# Mutating a helical minibinder against a *Moraxella catarrhalis* lipoyl-binding domain

## The starting design

The starting design was a helical minibinder of 72 residues, modelled against a lipoyl-binding domain-containing protein from *Moraxella catarrhalis*.

Target sequence: MAEIKAPVFPESVQDGTIVEWHVAEGEAVSRDQLLAEVETDKVVLEIVAPDDGVITSIVKNVDDTVLSAEVVAIFEAGASASAGEAPSKDGELSKDEADKGTTIDPASVAAPVQPITHF

Starting binder sequence: SMSARERRRAERAGERFMRYYLRWRDGGDPDAFRKMRRIVRLSEPYRYYDYLRFAREGMAEEYLRIRRRLLQ

The two are predicted to dock like this:
Amino acid sequence: MAEIKAPVFPESVQDGTIVEWHVAEGEAVSRDQLLAEVETDKVVLEIVAPDDGVITSIVKNVDDTVLSAEVVAIFEAGASASAGEAPSKDGELSKDEADKGTTIDPASVAAPVQPITHF
Amino acid sequence: SMSARERRRAERAGERFMRYYLRWRDGGDPDAFRKMRRIVRLSEPYRYYDYLRFAREGMAEEYLRIRRRLLQ
């Protein structure tokens, strides 16, 4: 698990307030995705995801005070976490079909639930 | 000029400023006063939308008085 921290604040800024979260606990995020905004005396700063992953806990909520580089959320990084949610079934495309008119064949069915339907 | 995202941020800051003002005025909450001060110290446009919200309620002079106190 990794920590998501507020950015380092400019000189002469001692703290800020979280004024918005754009994601929730349990939500998958992509690298550089905007997660939250921090309002300081001089500027509004953004907190972005350092990598693909899943937000597992939000430690500082809206209206909470946050210090430079303070932990604001806990995050589980990993390609498998973000990408591997996946593709249980549908990574492909159109189900109903492309136009290929598959309704013809095969139609199938989602058959055996094996990762690869053999059609 | 200002993007739609920046405008929404500034408008929400005006909403928060009014909410903090009422908490401070009615209950004396020093955290609310400090949060108002933070908003006033940001650059335009964040300061402008709190003025506009007060002006729409007929409170422009009250805003100017409070703003001077917040900037001290």

Its first two helices lay across a largely acidic patch of strands and loops. From helix 1, R9 formed salt bridges with target E37 and E46, while R16 paired with target E39 and rested on V19. Binder R19, Y20 and K35 made polar contacts with target D63. From helix 2, R38 reached the target loop around D41, and L42 lay against target E39, K42 and V43.

However plausible they seem, the structures and binding effects described here were computed, not measured. In each round, a script mutated the working design, the best so far, and the variant was compared with it.

## Round 1: R38W

R38W was predicted to improve binding. The arginine had formed salt bridges with target D15 and D41 and a hydrogen bond with T17. Tryptophan gave these up, kept the packing against target E39, T40 and D41, and spread onto D15 and G16. The binder shifted, and its Y20 and K35 lost their hydrogen bonds to target D63. A broad ring may suit the surface beside a glycine, which has no side chain to obstruct it. This variant became the working design.

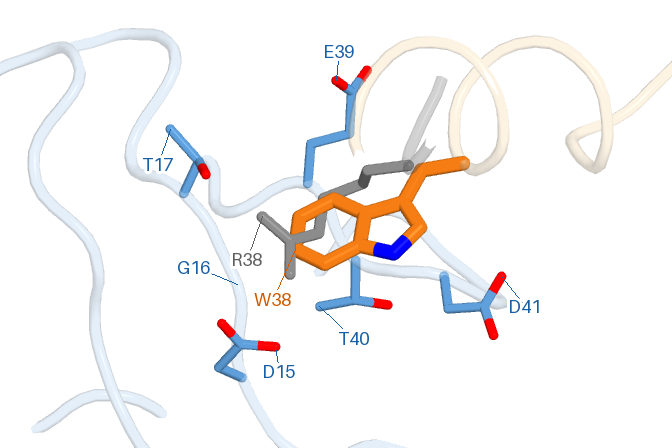
R38W beside target D15, G16, T17 and E39 to D41, with the old side chain gray, the new one orange and target residues blue. Here and below, any dashes link polar atoms that lie close in one sampled model; the text counts only contacts that most of the models share.

## Round 2: E57Q

E57Q was expected to reduce affinity sharply. Binder E57, in helix 3, had made no stable target contact, yet the variant could not be placed reliably on the target. The contacts offered no explanation, and E57 stayed.

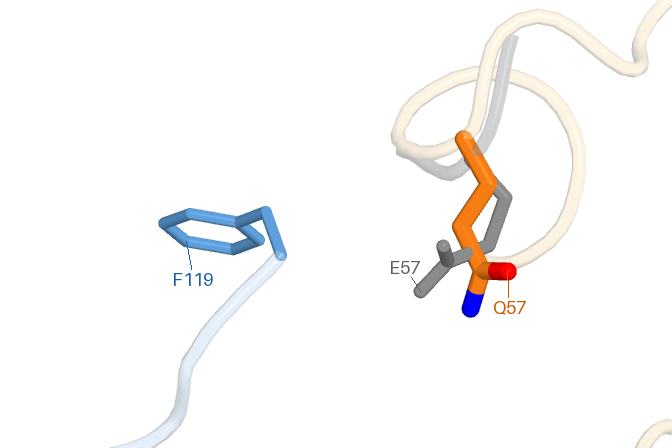
E57Q overlaid on the earlier pose, with target F119.

## Round 3: R9K, R12A and R56Q

Together, R9K, R12A and R56Q were predicted to impair binding severely. Binder R9 had paired with target E37 and E46, and R12 with target E20, while R56 had no lasting contact. No dependable pose emerged. Lysine's shorter reach and alanine's lack of charge may have weakened helix 1's hold on the glutamates, but neither was tested alone. All three arginines were retained.

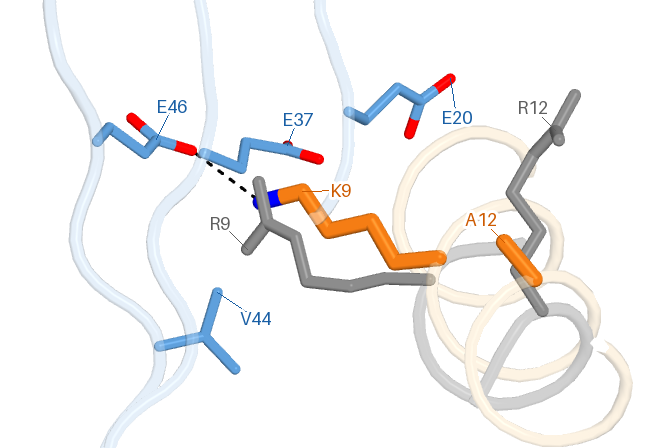
R9K and R12A with target E20, E37, V44 and E46.

## Round 4: R8Q

A large loss of affinity was expected from R8Q. Binder R8, in helix 1, had no persistent partner on the target, so no lost contact explained why the placement became uncertain. The working design was unchanged.

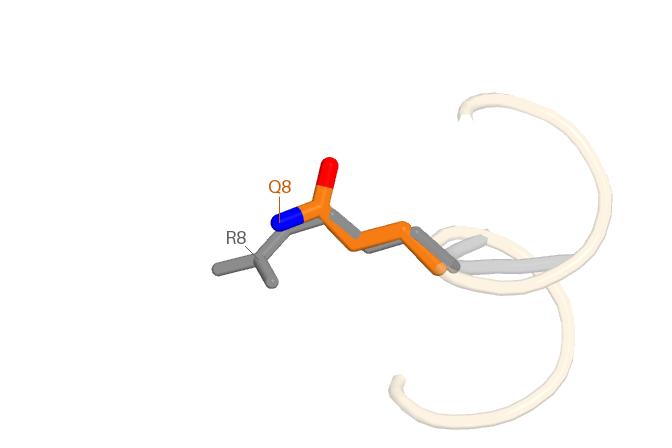
R8Q overlaid on the earlier pose, with no target residue close enough to show.

## Round 5: R12T, L42Q and Y46F

The combination of R12T, L42Q and Y46F was predicted to impair binding greatly. Binder R12 had paired with target E20, L42 had packed against target E39, V43 and V44, and Y46 had only grazed the target. The variant had no reliable pose and was discarded. Losing a salt bridge or placing a polar amide beside the valines could each have contributed.

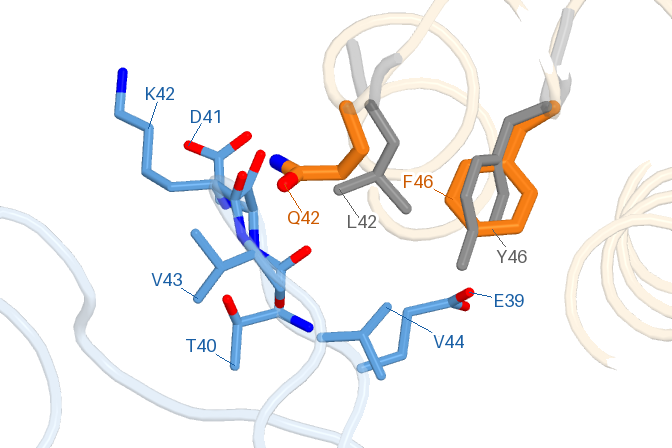
L42Q and Y46F overlaid on the earlier pose, beside target E39 to V44.

## Round 6: R16L, R41H and L42I

With R16L, R41H and L42I, affinity was expected to fall steeply. Binder R16 and R41 had formed salt bridges with target E39 and D41, respectively, although R41 also sat near the like charge of target K42. Leucine and a mostly neutral histidine would replace those bridges poorly, whereas isoleucine kept position 42 hydrophobic. No clear pose was found, and the set was dropped.

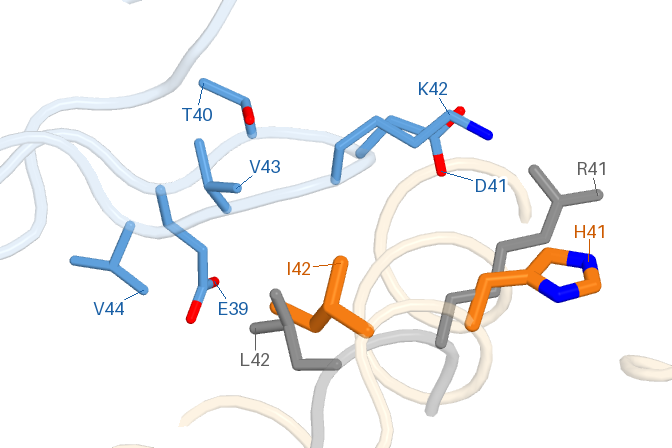
L42I and R41H overlaid on the earlier pose, beside target E39 to V44.

## Round 7: R9A, R16I and R41F

R9A, R16I and R41F were jointly predicted to impair binding heavily. Nonpolar side chains replaced the binder's partners for target E37, E46, E39 and D41. This probably left the acidic surface poorly matched, and the variant, which lacked a credible pose, was not kept.

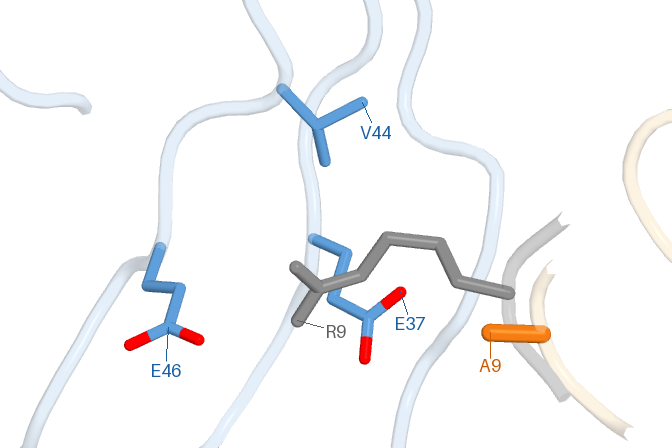
R9A overlaid on the earlier pose, with target E37, V44 and E46.

## Round 8: R8Q, L42I and R67E

R8Q, L42I and R67E together were expected to enhance affinity substantially. Isoleucine kept leucine's packing against target E39, V43 and V44 and added K42, while binder positions 8 and 67 had no stable contacts before or after. As the pose shifted, binder R41 settled against target K42 and binder Y46 against target V44, although binder R5 lost a salt bridge to target E46.

The branched isoleucine may have fitted better, but no mutation could be credited individually. R8Q had been unfavorable alone, so its effect apparently depended on context. All three were carried forward.

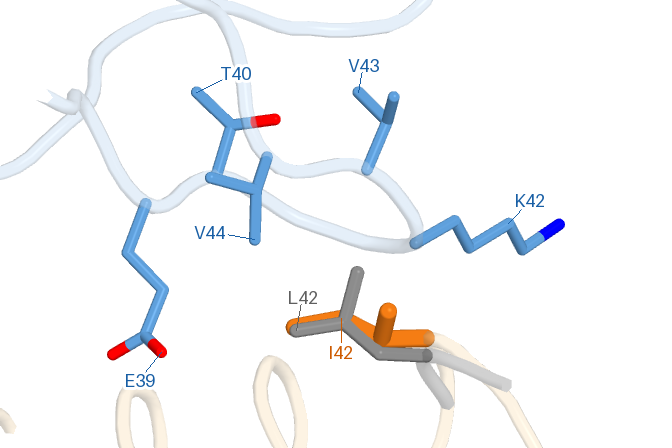
L42I with target E39, T40 and K42 to V44, the old binder overlaid on the new pose.

## Round 9: R9H

On its own, R9H was predicted to impair binding markedly. The arginine had packed against target E37 and V44 while bridging E37 and E46. Histidine, shorter and usually uncharged, presumably could not span both glutamates. The variant could not be positioned with confidence, and R9 remained.

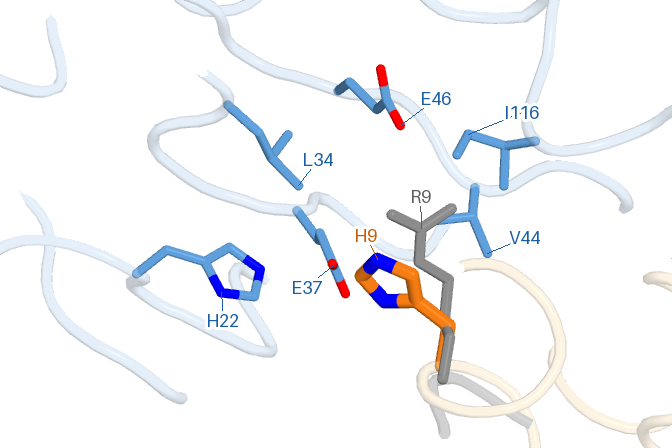
R9H overlaid on the earlier pose, with target residues including E37, V44 and E46.

## Round 10: L52R

Affinity was expected to drop considerably with L52R. Binder L52, in helix 3, had no regular contact with the target, leaving the loss of a reliable pose unexplained. The mutation was set aside.

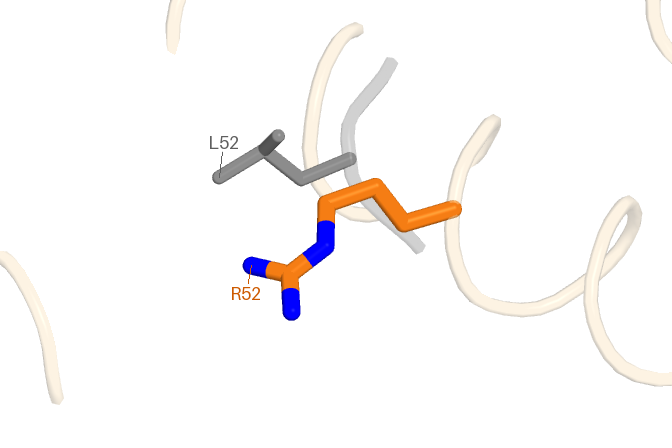
L52R, with no target residue near enough to draw.

## Round 11: W38R, I42L and P45R

W38R, I42L and P45R were predicted to impair binding. The restored R38 regained its salt bridges to target D15 and D41 and its hydrogen bond to T17, but left G16. Binder L42 lost target V44, and position 45 remained without a steady partner. The shifted binder gained polar contacts to target D63 through Y20, R23 and K35, while its I39 lost target E39 and its R41 lost target D41 and K42.

As in round 1, the arrangement with tryptophan was favored over the one engaging target D63. The working design stood.

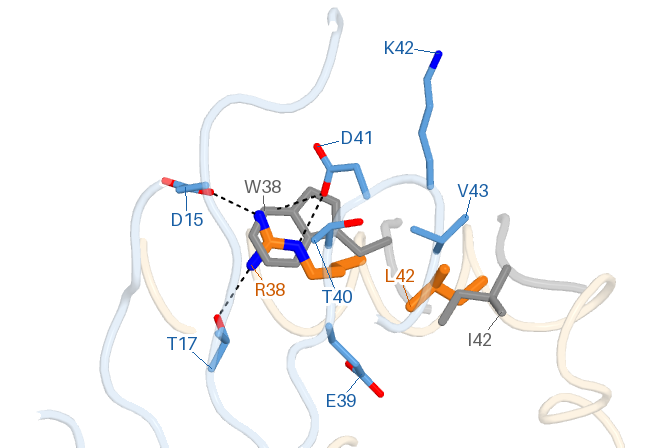
W38R and I42L with target D15, T17 and E39 to V43.

## Round 12: E6A, R41F and P45K

A major reduction in affinity was expected for E6A, R41F and P45K. Of the original residues, only binder R41 had engaged the target steadily, pairing with D41 and packing on K42. Phenylalanine could not supply that charge, a possible reason why no trustworthy pose emerged. None of the mutations was kept.

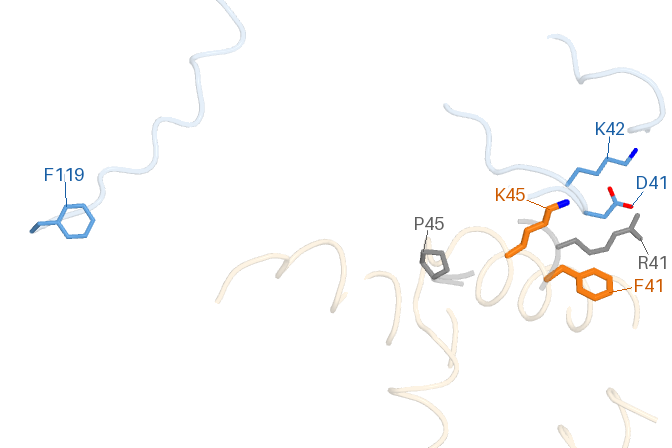
R41F and P45K with target D41, K42 and F119.

## Round 13: R16K, R41L and I42G

R16K, R41L and I42G were predicted to impair binding badly, and were rejected. Lysine preserved the charge that had faced target E39, but leucine removed the partner of target D41, and glycine removed the side chain covering target E39 and K42 to V44. Glycine can also destabilize a helix. With the pose unresolved, these effects could not be separated.

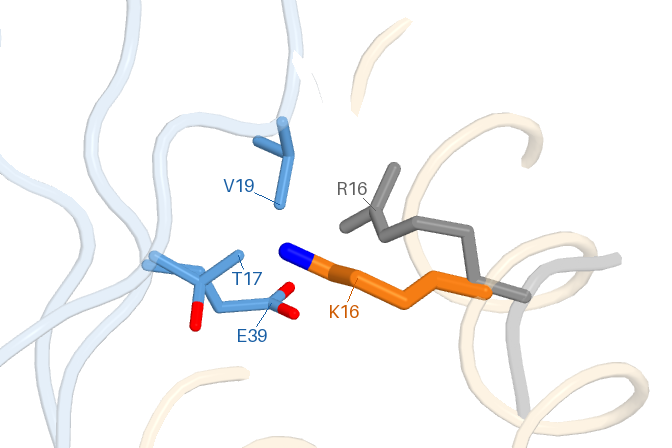
R16K overlaid on the earlier pose, with target T17, V19 and E39.

## Round 14: R12M, K35V and R41S

The variant carrying R12M, K35V and R41S was expected to lose much of its affinity. Binder R12 had bridged target E20 and E37, R41 had paired with target D41, and K35 had only brushed target T17. Removing three positive charges from the binder plausibly explained the lack of a convincing pose. The working design was retained.

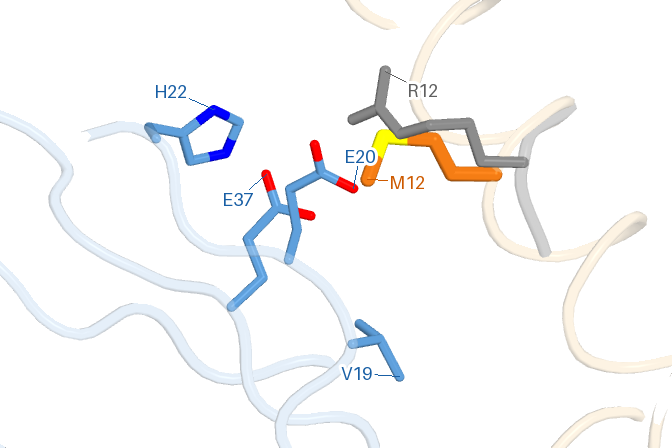
R12M overlaid on the earlier pose, with target V19, E20, H22 and E37.

## Round 15: E6G, W38V and I42K

E6G, W38V and I42K were predicted to impair binding strongly. Of the target surface that tryptophan had covered, valine reached only D41. The new lysine touched target E39 and hydrogen-bonded to the T40 backbone, but gave up target K42 to V44. Binder position 6 still had no stable contact.

The binder shifted, with R19 and Y20 engaging target D63, while R5, R9 and I39 lost packing on target L34, E37 and E39, respectively. The new polar contacts apparently could not repay the lost packing, and the variant was discarded.

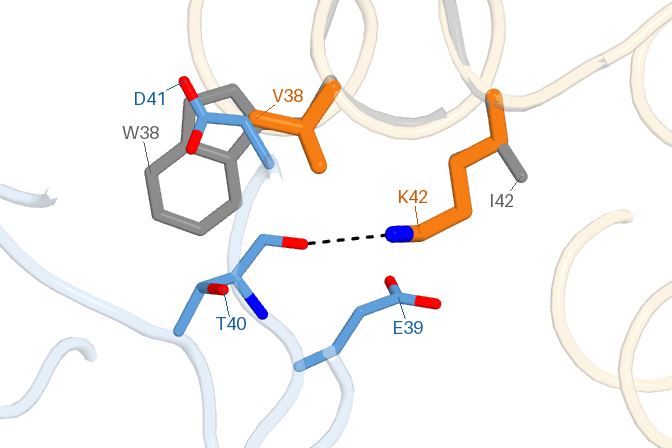
W38V and I42K with target E39, T40 and D41, the old binder overlaid on the new pose.

## Round 16: P45A, L52R and A55R

P45A, L52R and A55R were expected to enhance affinity. None of these helix 3 positions contacted the target steadily before or after, and binder I42 lost its packing on target V43 and V44, so the contacts did not explain the gain. Replacing proline may have steadied the helix, and added positive charge may have suited the acidic target, although L52R alone had been unfavorable. The variant became the working design.

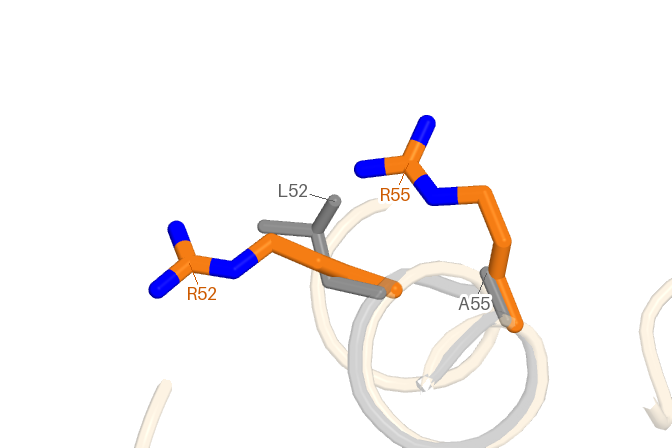
L52R and A55R, with no target residue close enough to appear.

## Round 17: R5L, I42L and Y46Q

For R5L, I42L and Y46Q, the prediction was severely impaired binding. Binder R5 had only skimmed target L34 and E46, whereas I42 had packed on target E39 and K42, and binder Y46 on target V44. Losing the aromatic ring or reshaping position 42 may have loosened this edge. No secure pose was found, and the set was not adopted.

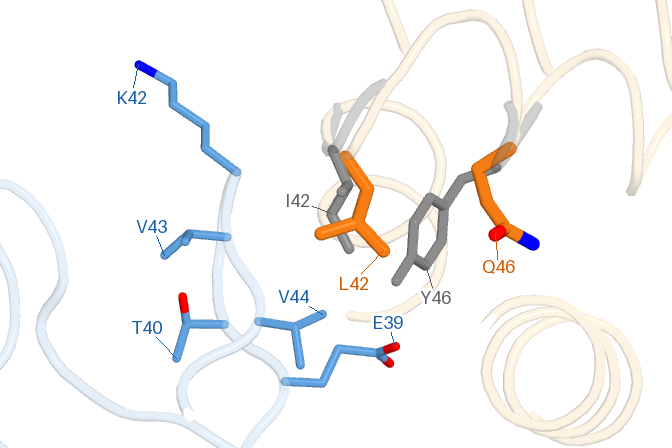
I42L and Y46Q overlaid on the earlier pose, with target E39, T40 and K42 to V44.

## The final design

The best design overall came from round 16 and carried R8Q, R38W, L42I, P45A, L52R, A55R and R67E. Its interface was modelled with confidence, and it was predicted to bind far better than the starting design.

Final binder sequence: SMSARERQRAERAGERFMRYYLRWRDGGDPDAFRKMRWIVRISEAYRYYDYRRFRREGMAEEYLRIERRLLQ

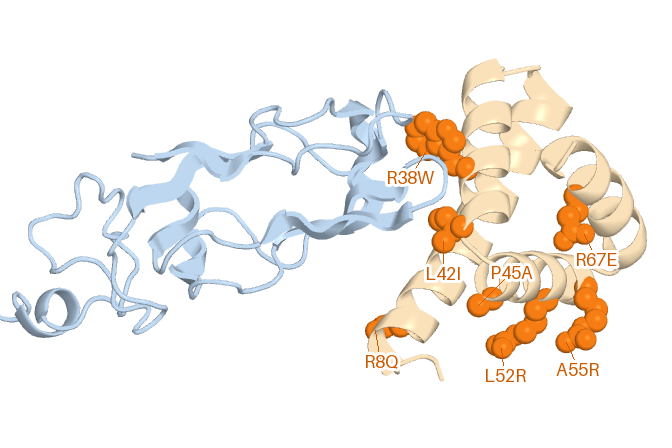
The final complex, with the target pale blue, the binder pale orange and side chains that differ from the start as orange spheres.

## What the target wants from a binder

The predictions favored long, positive side chains facing the target's acids: binder R9 at E37 and E46, R12 at E20 and E37, R16 at E39, R34 at D15 and R41 at D41. Only R9 was tested alone, and since some mutations without target contacts also cost the pose, the case for each arginine was suggestive rather than decisive.

They also favored close packing at the centre, above all a large aromatic at binder position 38 over target D15, G16 and E39 to D41. Alongside it, hydrophobic I39 and I42 covered target E39, with I42 also reaching target K42, and binder Y46 rested on target V44.

The predictions argued against stripping the interface arginines, shrinking position 38, putting glycine or a polar residue at position 42, and trading central packing for polar contacts with target D63. Mutations outside the interface could help or harm, depending on the changes that accompanied them.